# Side-chain recognition between a minibinder and a Clostridium transglycosylase

The target was a transglycosylase from Clostridium, possibly a single domain of it.

Target sequence: MKVYCDKCNKEFEINLLVEKVKGDVRRVYFKCPGCNTKYTSYYLNNKIEQRQLKMQKLMSNSAKLYVGSEKYLKNIEKLKNLTEENRVDMKRLKEMFGE

Starting binder sequence: MDSLLKLIKRYAKKYEKDNIKKIDILYFKLLMKYSDDFFKELENGKPSIKYQVLEIHAKEYFSQ

A model of the two together, with the target as the first chain:
């Protein structure tokens, strides 16, 4: 996956890295090799990770369902709710530990 | 999150017929692992690096 750096416009391939921040909080990021600018993709903790596992199951199950079926619509609503919970938690972690 | 959904629909239309299920699934896959600032399209008047990442994911998902 090749991208252009926002700061130095160097073309580079993304290599995702993970670093511990504090306790169970981790930061997923990548760096420009030309200017060393760090780009944070997202923050996570154990709670966020557990929701992601539930979301992955819901997406897998939803792939087997007819669009518009009662079960499909219920799964999409659950996904929306879990996504919003994770968005709020990730935003909170970014505010607490953001660079 | 109109920018992300707009991006996904553009690539769905470009590479295959619109598929509501595929669009929904990619939407939630990307929302799982990208923060709000990943949906900002421009940085200094050009496509942001984070938006470039989303575009590549959408292109790859629909161009298989």
């Amino acid at each position: 996956m090749k991208v252009y750096c926002d700061k130095c416009n160097k073309e580079f391939e993304i290599n995702l890295l993970v670093e511990k921040v504090k306790g169970d909080v981790r930061r997923v990021y990548f760096k420009c090799p030309g200017c060393n600018t760090k780009y944070t993709s997202y923050y996570l903790n154990n709670k966020i990770e557990q929701r992601q596992l539930k979301m992955q199951k819901l997406m897998s199950n939803s792939a087997k369902l007819y669009v518009g079926s009662e079960k499909y619509l219920k799964n999409i609503e659950k996904l929306k709710n879990l996504t919003e919970e994770n968005r709020v938690d990730m935003k909170r972690l970014k505010e607490m530990f953001g660079e | 999150m109109d920018s992300l959904l707009k991006l996904i629909k553009r690539y769905a239309k470009k590479y295959e017929k619109d598929n509501i299920k595929k669009i929904d699934i990619l939407y939630f896959k990307l929302l799982m692992k990208y923060s709000d600032d990943f949906f900002k399209e421009l940085e200094n008047g050009k496509p942001s690096i984070k938006y470039q990442v989303l575009e590549i994911h959408a292109k790859e998902y629909f161009s298989q």

All structures and binding changes described here were predicted by a computational model, not observed in experiments.

## Along the target's strands

The K46G mutant's predicted binding fell short of the starting design's. Lys46, in a binder loop, had donated a hydrogen bond to the target's Asn9, whereas glycine made no steady contact. The loss of that bond or the added flexibility of the loop may have contributed, although contacts also shifted elsewhere. The starting design remained the reference, the best design so far.

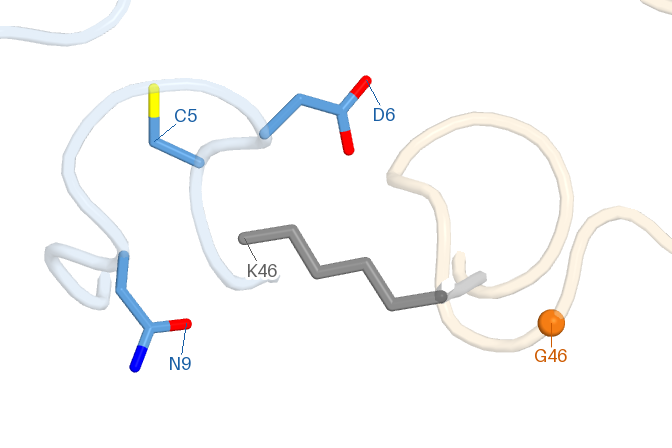
K46G near the target's Cys5, Asp6 and Asn9, with the old side chain in gray, the new one in orange and target residues in blue. In every panel, a dashed line is a polar contact in that particular model; only those that persist from model to model count as bonds in the text.

The predicted effect of S35Y was much weaker binding. Ser35, in the loop after the binder's helix 2, had no steady partner, while tyrosine packed against the target's Tyr42, Met90, Lys91 and Lys94. The extra contact brought no benefit, perhaps because a bulky ring was hard to accommodate between the target's strand and helix. Serine was kept.

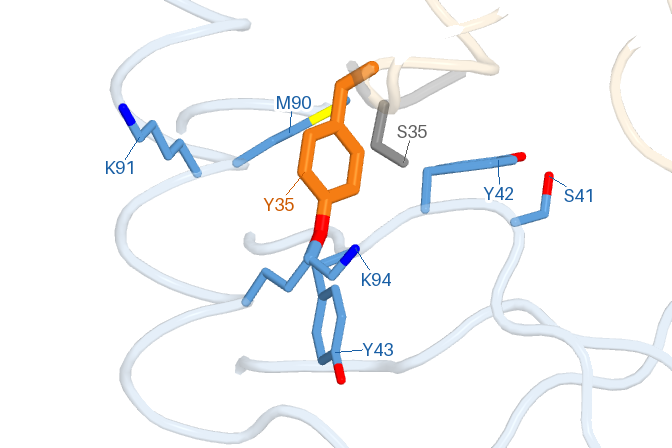
S35Y with the target's Tyr42, Met90, Lys91 and Lys94.

The I56V mutant was predicted to bind the target worse and was set aside. Both isoleucine and valine, on the binder's helix 4, rested against the target's Met1. Farther away, the binder's Lys33, Glu43 and Lys46 lost contacts while Ser35 and Phe38 gained some. Nothing at the swapped position clearly explained the decline.

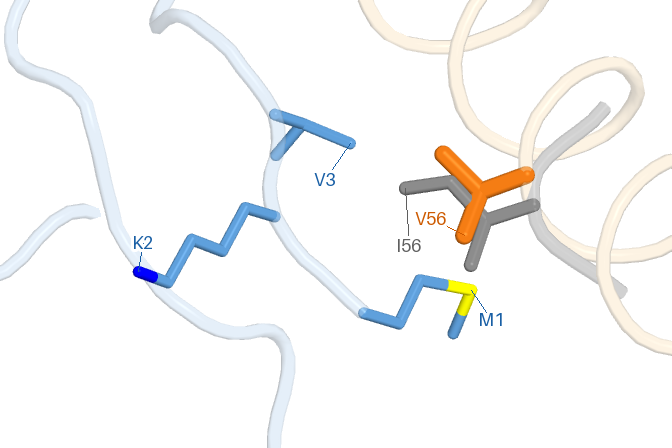
I56V beside the target's Met1, Lys2 and Val3.

## Helix 2 and the segments that flank it

As for F28H, the binder ended up with about the same predicted binding as before. Phe28, on helix 2, had lain against Met59, Ile76, Leu79 and Lys80 of the target's helices. Histidine kept Leu79 and Lys80, gave up Met59 and Ile76, and both packed against and hydrogen-bonded to Thr83. The polar ring plausibly made up in hydrogen bonding what it lost in nonpolar contact. The reference retained phenylalanine.

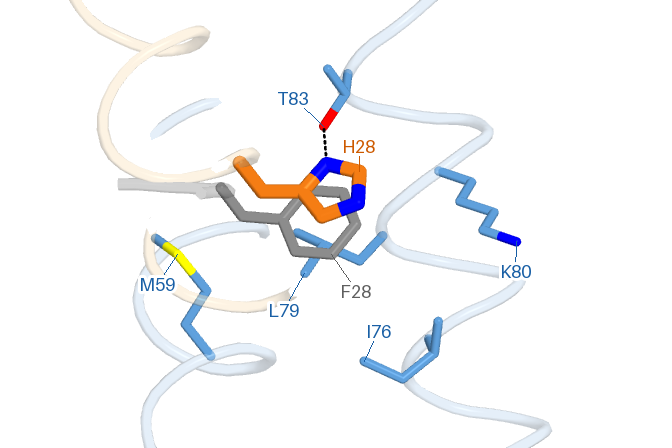
F28H among the target's Met59, Ile76, Leu79, Lys80 and Thr83.

When introduced together, E16G/F39M improved predicted binding, and this mutant became the reference. Neither position 16, in a binder loop, nor position 39, in helix 3, touched the target steadily before or after. Elsewhere, the binder's Ser35 began hydrogen-bonding to the backbone of the target's Ser41, and Val53 moved from the target's Met1 to Ile14. The Lys46 bond to Asn9 disappeared, so it was evidently dispensable. The gain was probably indirect, and neither swap could be credited alone.

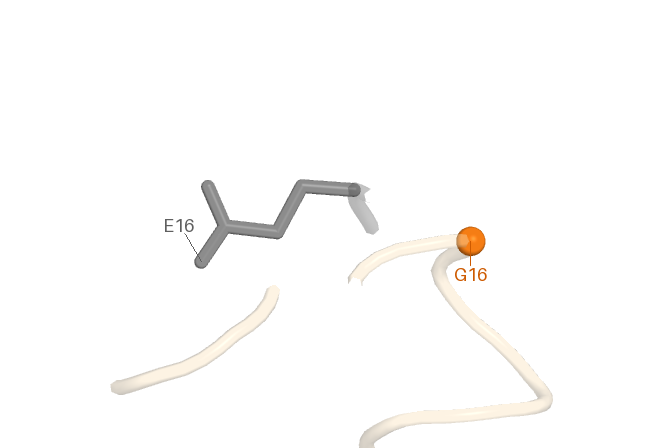
The E16G swap, with no target residue close enough to be drawn.

The Y34F mutant's computed binding fell far below that of the reference. Tyr34, in the loop after helix 2, packed against the target's Ser41, and phenylalanine did the same. The swap removed only a hydroxyl, which may have mattered to the loop's shape or solvation, but the contacts did not account for so large a loss. Tyrosine stayed.

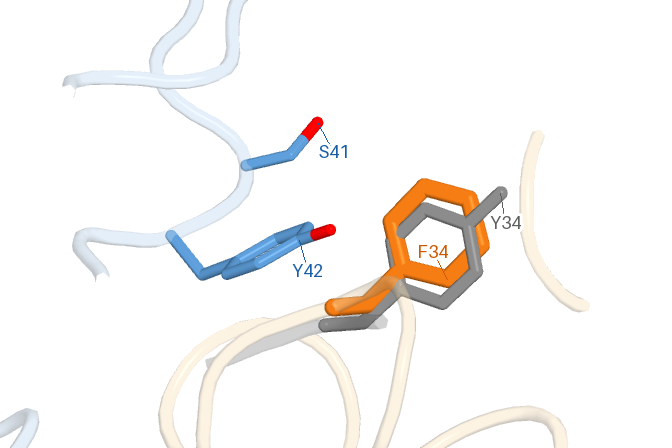
Y34F next to the target's Ser41 and Tyr42.

The expected effect of L31I was neither stronger nor weaker binding. Leucine and isoleucine at this helix 2 position both leaned on the target's Thr83. The contact apparently tolerated a shift in side-chain branching, and the reference was unchanged.

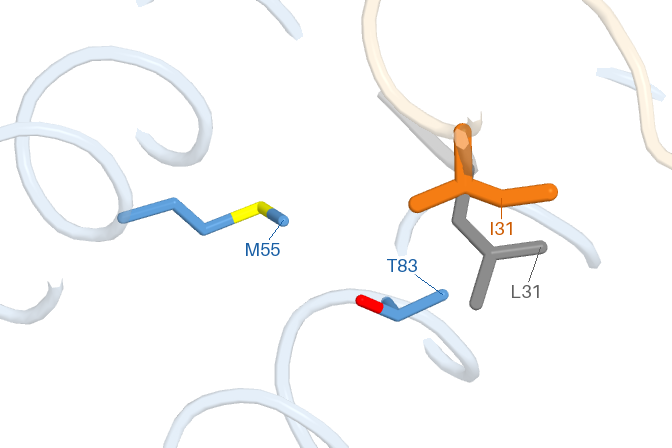
L31I with the target's Met55 and Thr83.

The F28I mutant was predicted to bind the target far worse and was dropped. Isoleucine still reached the target's Met59 and Leu79, but not Ile76 or Lys80. Nearby, the binder's Lys21 lost its packing on the target's Tyr72, and Ile25 parted from Ala63. Since histidine had been tolerated, the site seemed to need the reach of a flat ring more than hydrophobicity alone.

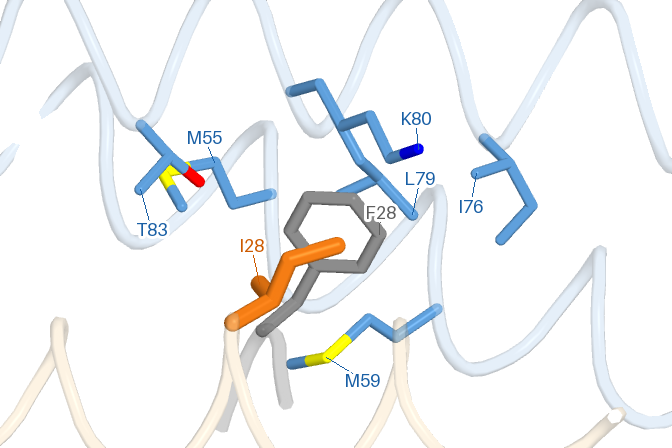
F28I facing the target's Met59, Ile76, Leu79 and Lys80.

As for F38I, the binder ended up binding much worse in the model. In the reference, Phe38 of helix 3 packed against Phe30, Thr40 and Ser41 on the target's strands. Isoleucine made no steady contact, and the hydrogen bonding between the binder's Ser35 and the Ser41 backbone vanished too. The ring probably both covered this surface and held the neighboring loop against the strand. Phenylalanine was retained.

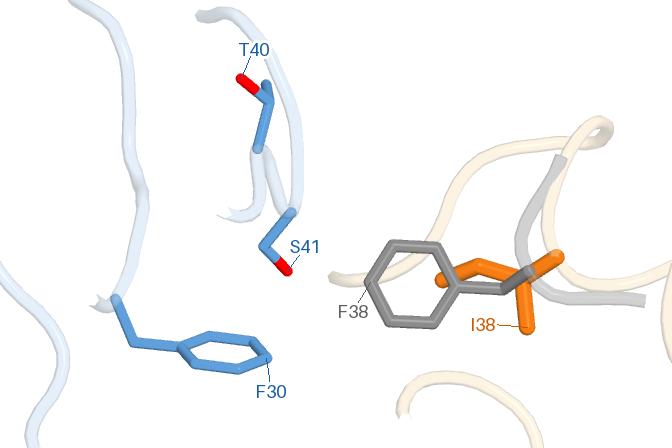
F38I opposite the target's Phe30, Thr40 and Ser41.

When introduced into the reference, L31R strengthened predicted binding and was carried forward. Arginine preserved the packing on the target's Thr83, as its long aliphatic stem allows, although it brought a positive charge close to the target's Arg87. Elsewhere, the binder's Asp2 formed a salt bridge with the target's Lys80, Leu4 packed against the same lysine, and Phe28 reached Met55. These additions may have outweighed the repulsion, but how arginine promoted them was unclear.

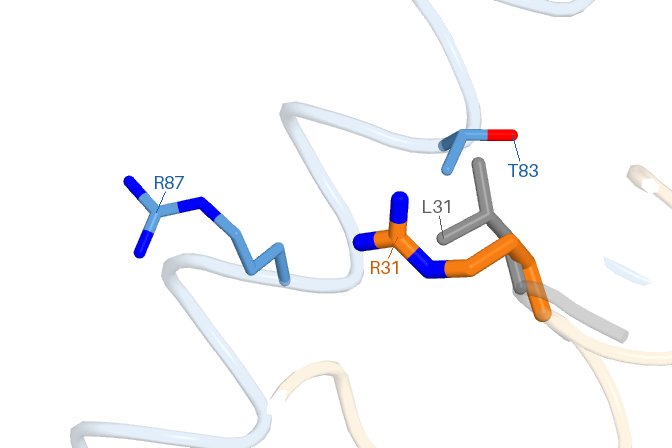
L31R beside the target's Thr83 and Arg87.

## The binder's loops and the helical face

The Y34N mutant's predicted binding trailed that of the new reference, so it was not kept. Asparagine lost the packing that Tyr34 had made on the target's Ser41. The recently gained contacts of the binder's Asp2 and Leu4 with Lys80, and of Phe28 with Met55, also lapsed. Phenylalanine had kept the Ser41 contact yet suffered a larger drop, so that packing alone could not explain the preference for tyrosine.

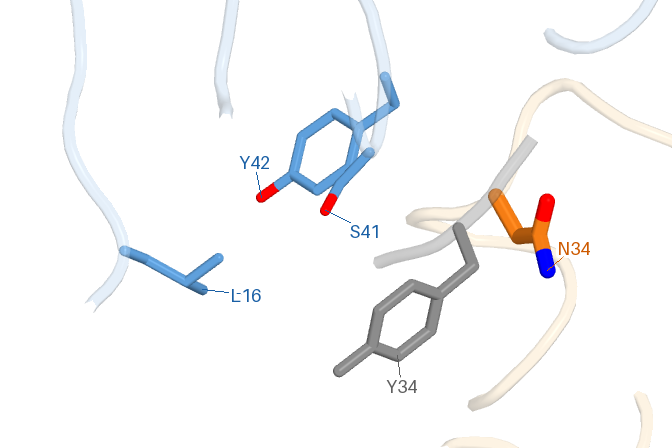
Y34N near the target's Leu16, Ser41 and Tyr42.

The computed effect of Y34N/P47G was also weaker binding. Asn34 only grazed the target's Ser41 and Tyr42. Gly47, replacing a loop proline with no steady partner, just brushed the target's Asp6. The same contacts with Lys80 and Met55 were lost. Adding glycine thus did not rescue the asparagine swap, and neither was adopted.

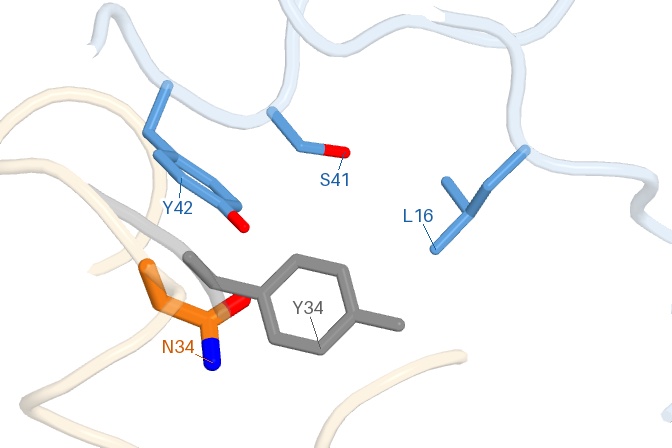
The Y34N swap of Y34N/P47G, with the target's Leu16, Ser41 and Tyr42.

The N19D mutant was expected to bind the target worse and was discarded. Neither asparagine nor aspartate, in the loop before helix 2, contacted the target steadily. The binder's Asp37 gained a salt bridge with the target's Lys94, but Glu43 came near the like-charged Asp6 of the target, and the Asp2, Leu4 and Phe28 contacts gained with L31R were again absent. Any effect of the added charge was presumably indirect.

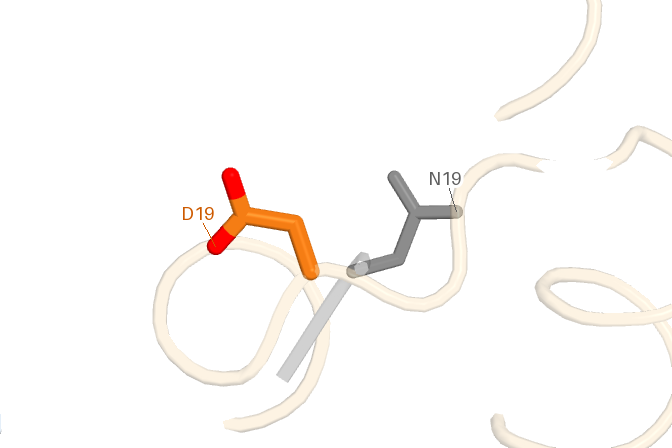
The N19D swap, with no target residue near enough to be shown.

As for F28Y/F38W, the binder ended up with far weaker predicted binding. Tyr28 kept most of the phenylalanine's partners, exchanging the target's Met55 for Thr83. Trp38 packed on the target's Phe30, Thr40 and Ser41 and hydrogen-bonded to the Thr40 backbone. Meanwhile, the binder's Asp24 lost its packing on Ile76, and Asp2 and Leu4 left Lys80. One or both larger rings may have disturbed the fit, but their effects could not be separated. Both phenylalanines stayed.

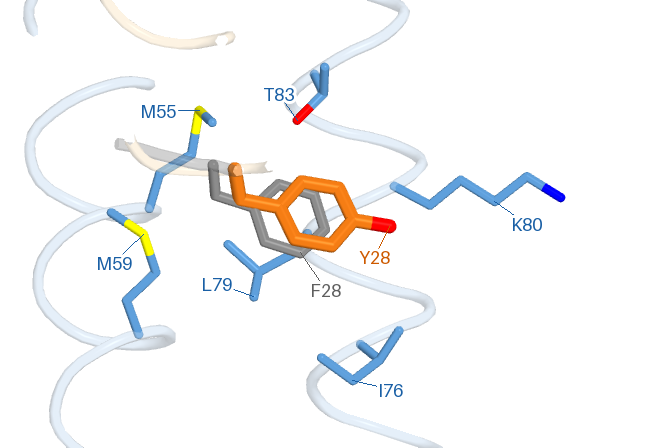
The F28Y swap of F28Y/F38W, among the target's Met55, Met59, Ile76, Leu79, Lys80 and Thr83.

When introduced alone, P47G impaired predicted binding and was not retained. Neither residue held a steady contact, and the only change at the interface was that the binder's His57 came to rest on the target's Met1. Proline restricts the backbone whereas glycine frees it, so the cost may have come from loosening the loop that leads into helix 4.

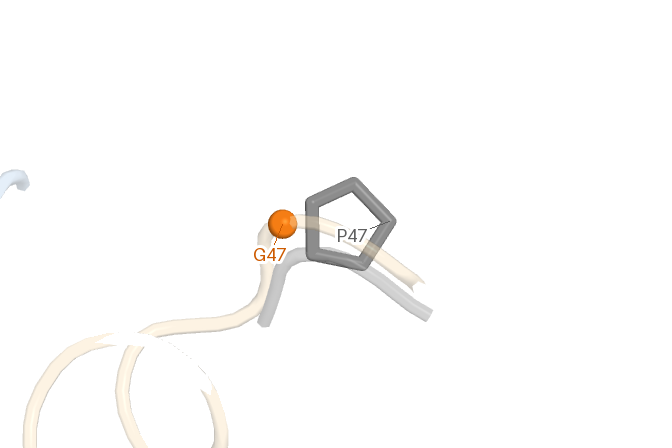
The P47G swap, with no target residue within drawing distance.

The K29A mutant's modelled binding matched that of the reference, which stayed as it was. Lys29 on helix 2 had packed against the target's Met59, which alanine scarcely reached, so this contact seemed to contribute little. The binder's Asp37 gained a salt bridge with Lys94, while the contacts of Asp2 and Leu4 with Lys80, and of Phe28 with Met55, lapsed without a net penalty. Their loss was therefore an uncertain explanation for the earlier declines.

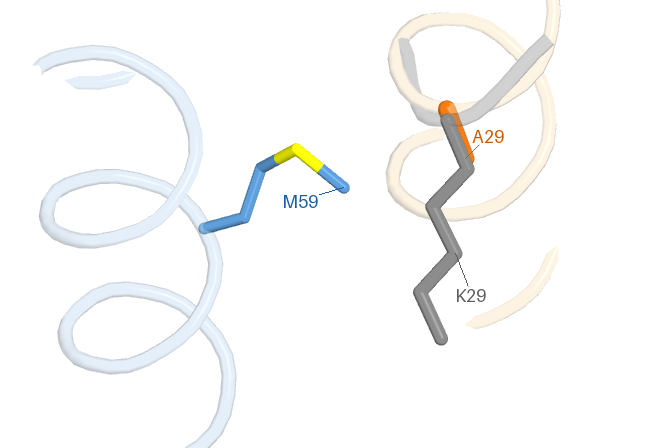
K29A beside the target's Met59.

## Helix 4 and the target's N-terminus

The predicted effect of I56A was stronger binding, and this mutant became the reference. Ile56 had by then been packing against the target's Met1 and Lys2. Alanine kept only Met1, and the binder's neighboring His57 joined it there. Alanine favors helices more than β-branched residues do, which may have helped helix 4 settle against the target. Smaller size alone was an unlikely explanation, since valine had fared worse than isoleucine in an earlier background.

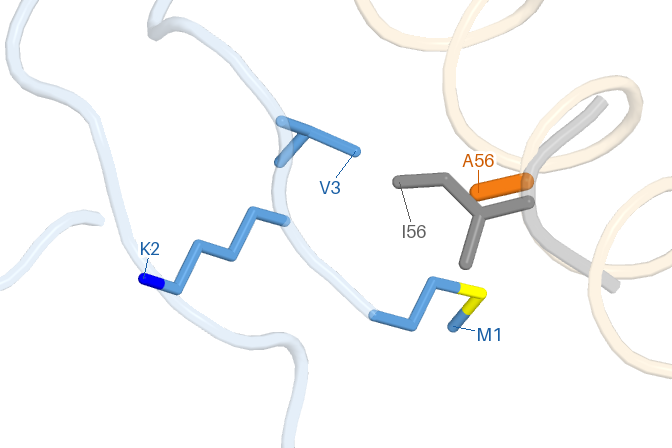
I56A with the target's Met1, Lys2 and Val3.

The H57V mutant was predicted to bind the target worse and was not adopted. Valine, like histidine, packed against the target's Met1, while the distant contacts of the binder's Asp2 and Leu4 with Lys80, and of Phe28 with Met55, fell away. A β-branched residue may again have suited helix 4 poorly, although the local contacts did not explain the loss.

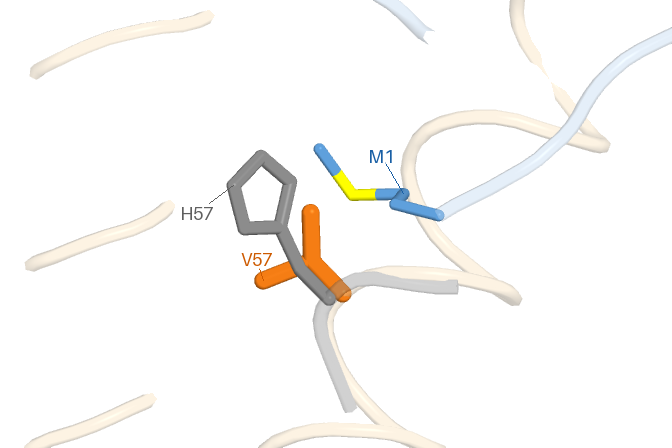
H57V next to the target's Met1.

## What the target asks of a binder

The best design overall carried E16G/L31R/F39M/I56A. It was predicted to bind far better than the starting design, and its interface was modelled with confidence.

Final binder sequence: MDSLLKLIKRYAKKYGKDNIKKIDILYFKLRMKYSDDFMKELENGKPSIKYQVLEAHAKEYFSQ

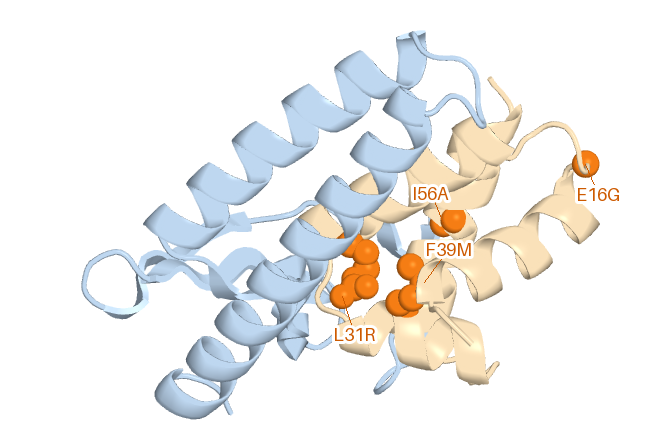
The final complex, with the target in pale blue, the binder in pale orange and the side chains that differ from the start as orange spheres.

The predictions favored a binder that engaged both the target's helices and its strands. On the helices, position 28 needed a flat ring, phenylalanine or histidine, against the patch around the target's Leu79 and Lys80. Arginine was preferred at position 31, over Thr83, whereas position 29 tolerated alanine. The binder's Lys21, Asp24 and Met32 supplied hydrogen bonds and packing along this face, and Asp36 paired with the target's Arg87, though none of these was varied.

On the strands, the predictions favored phenylalanine at 38 against the target's Phe30, Thr40 and Ser41, tyrosine at 34, and a small serine at 35 bonded to the Ser41 backbone. The binder's Ile49 and Gln52, also untested, lay against the target's N-terminal strand. Beside the target's Met1, alanine at 56 and histidine at 57 did best. Away from direct contact, Asn19 and Pro47 were worth keeping, as was the Gly16/Met39 pair.

The predictions argued against isoleucine in place of the ring at 28 or 38, enlarging both rings at once, phenylalanine or asparagine at 34, a bulky tyrosine at 35, glycine at 46 or 47, and valine at 56 or 57. More contact was no guarantee of better predicted binding, and every swap that was kept either lay outside the interface or gained no new packing partner of its own.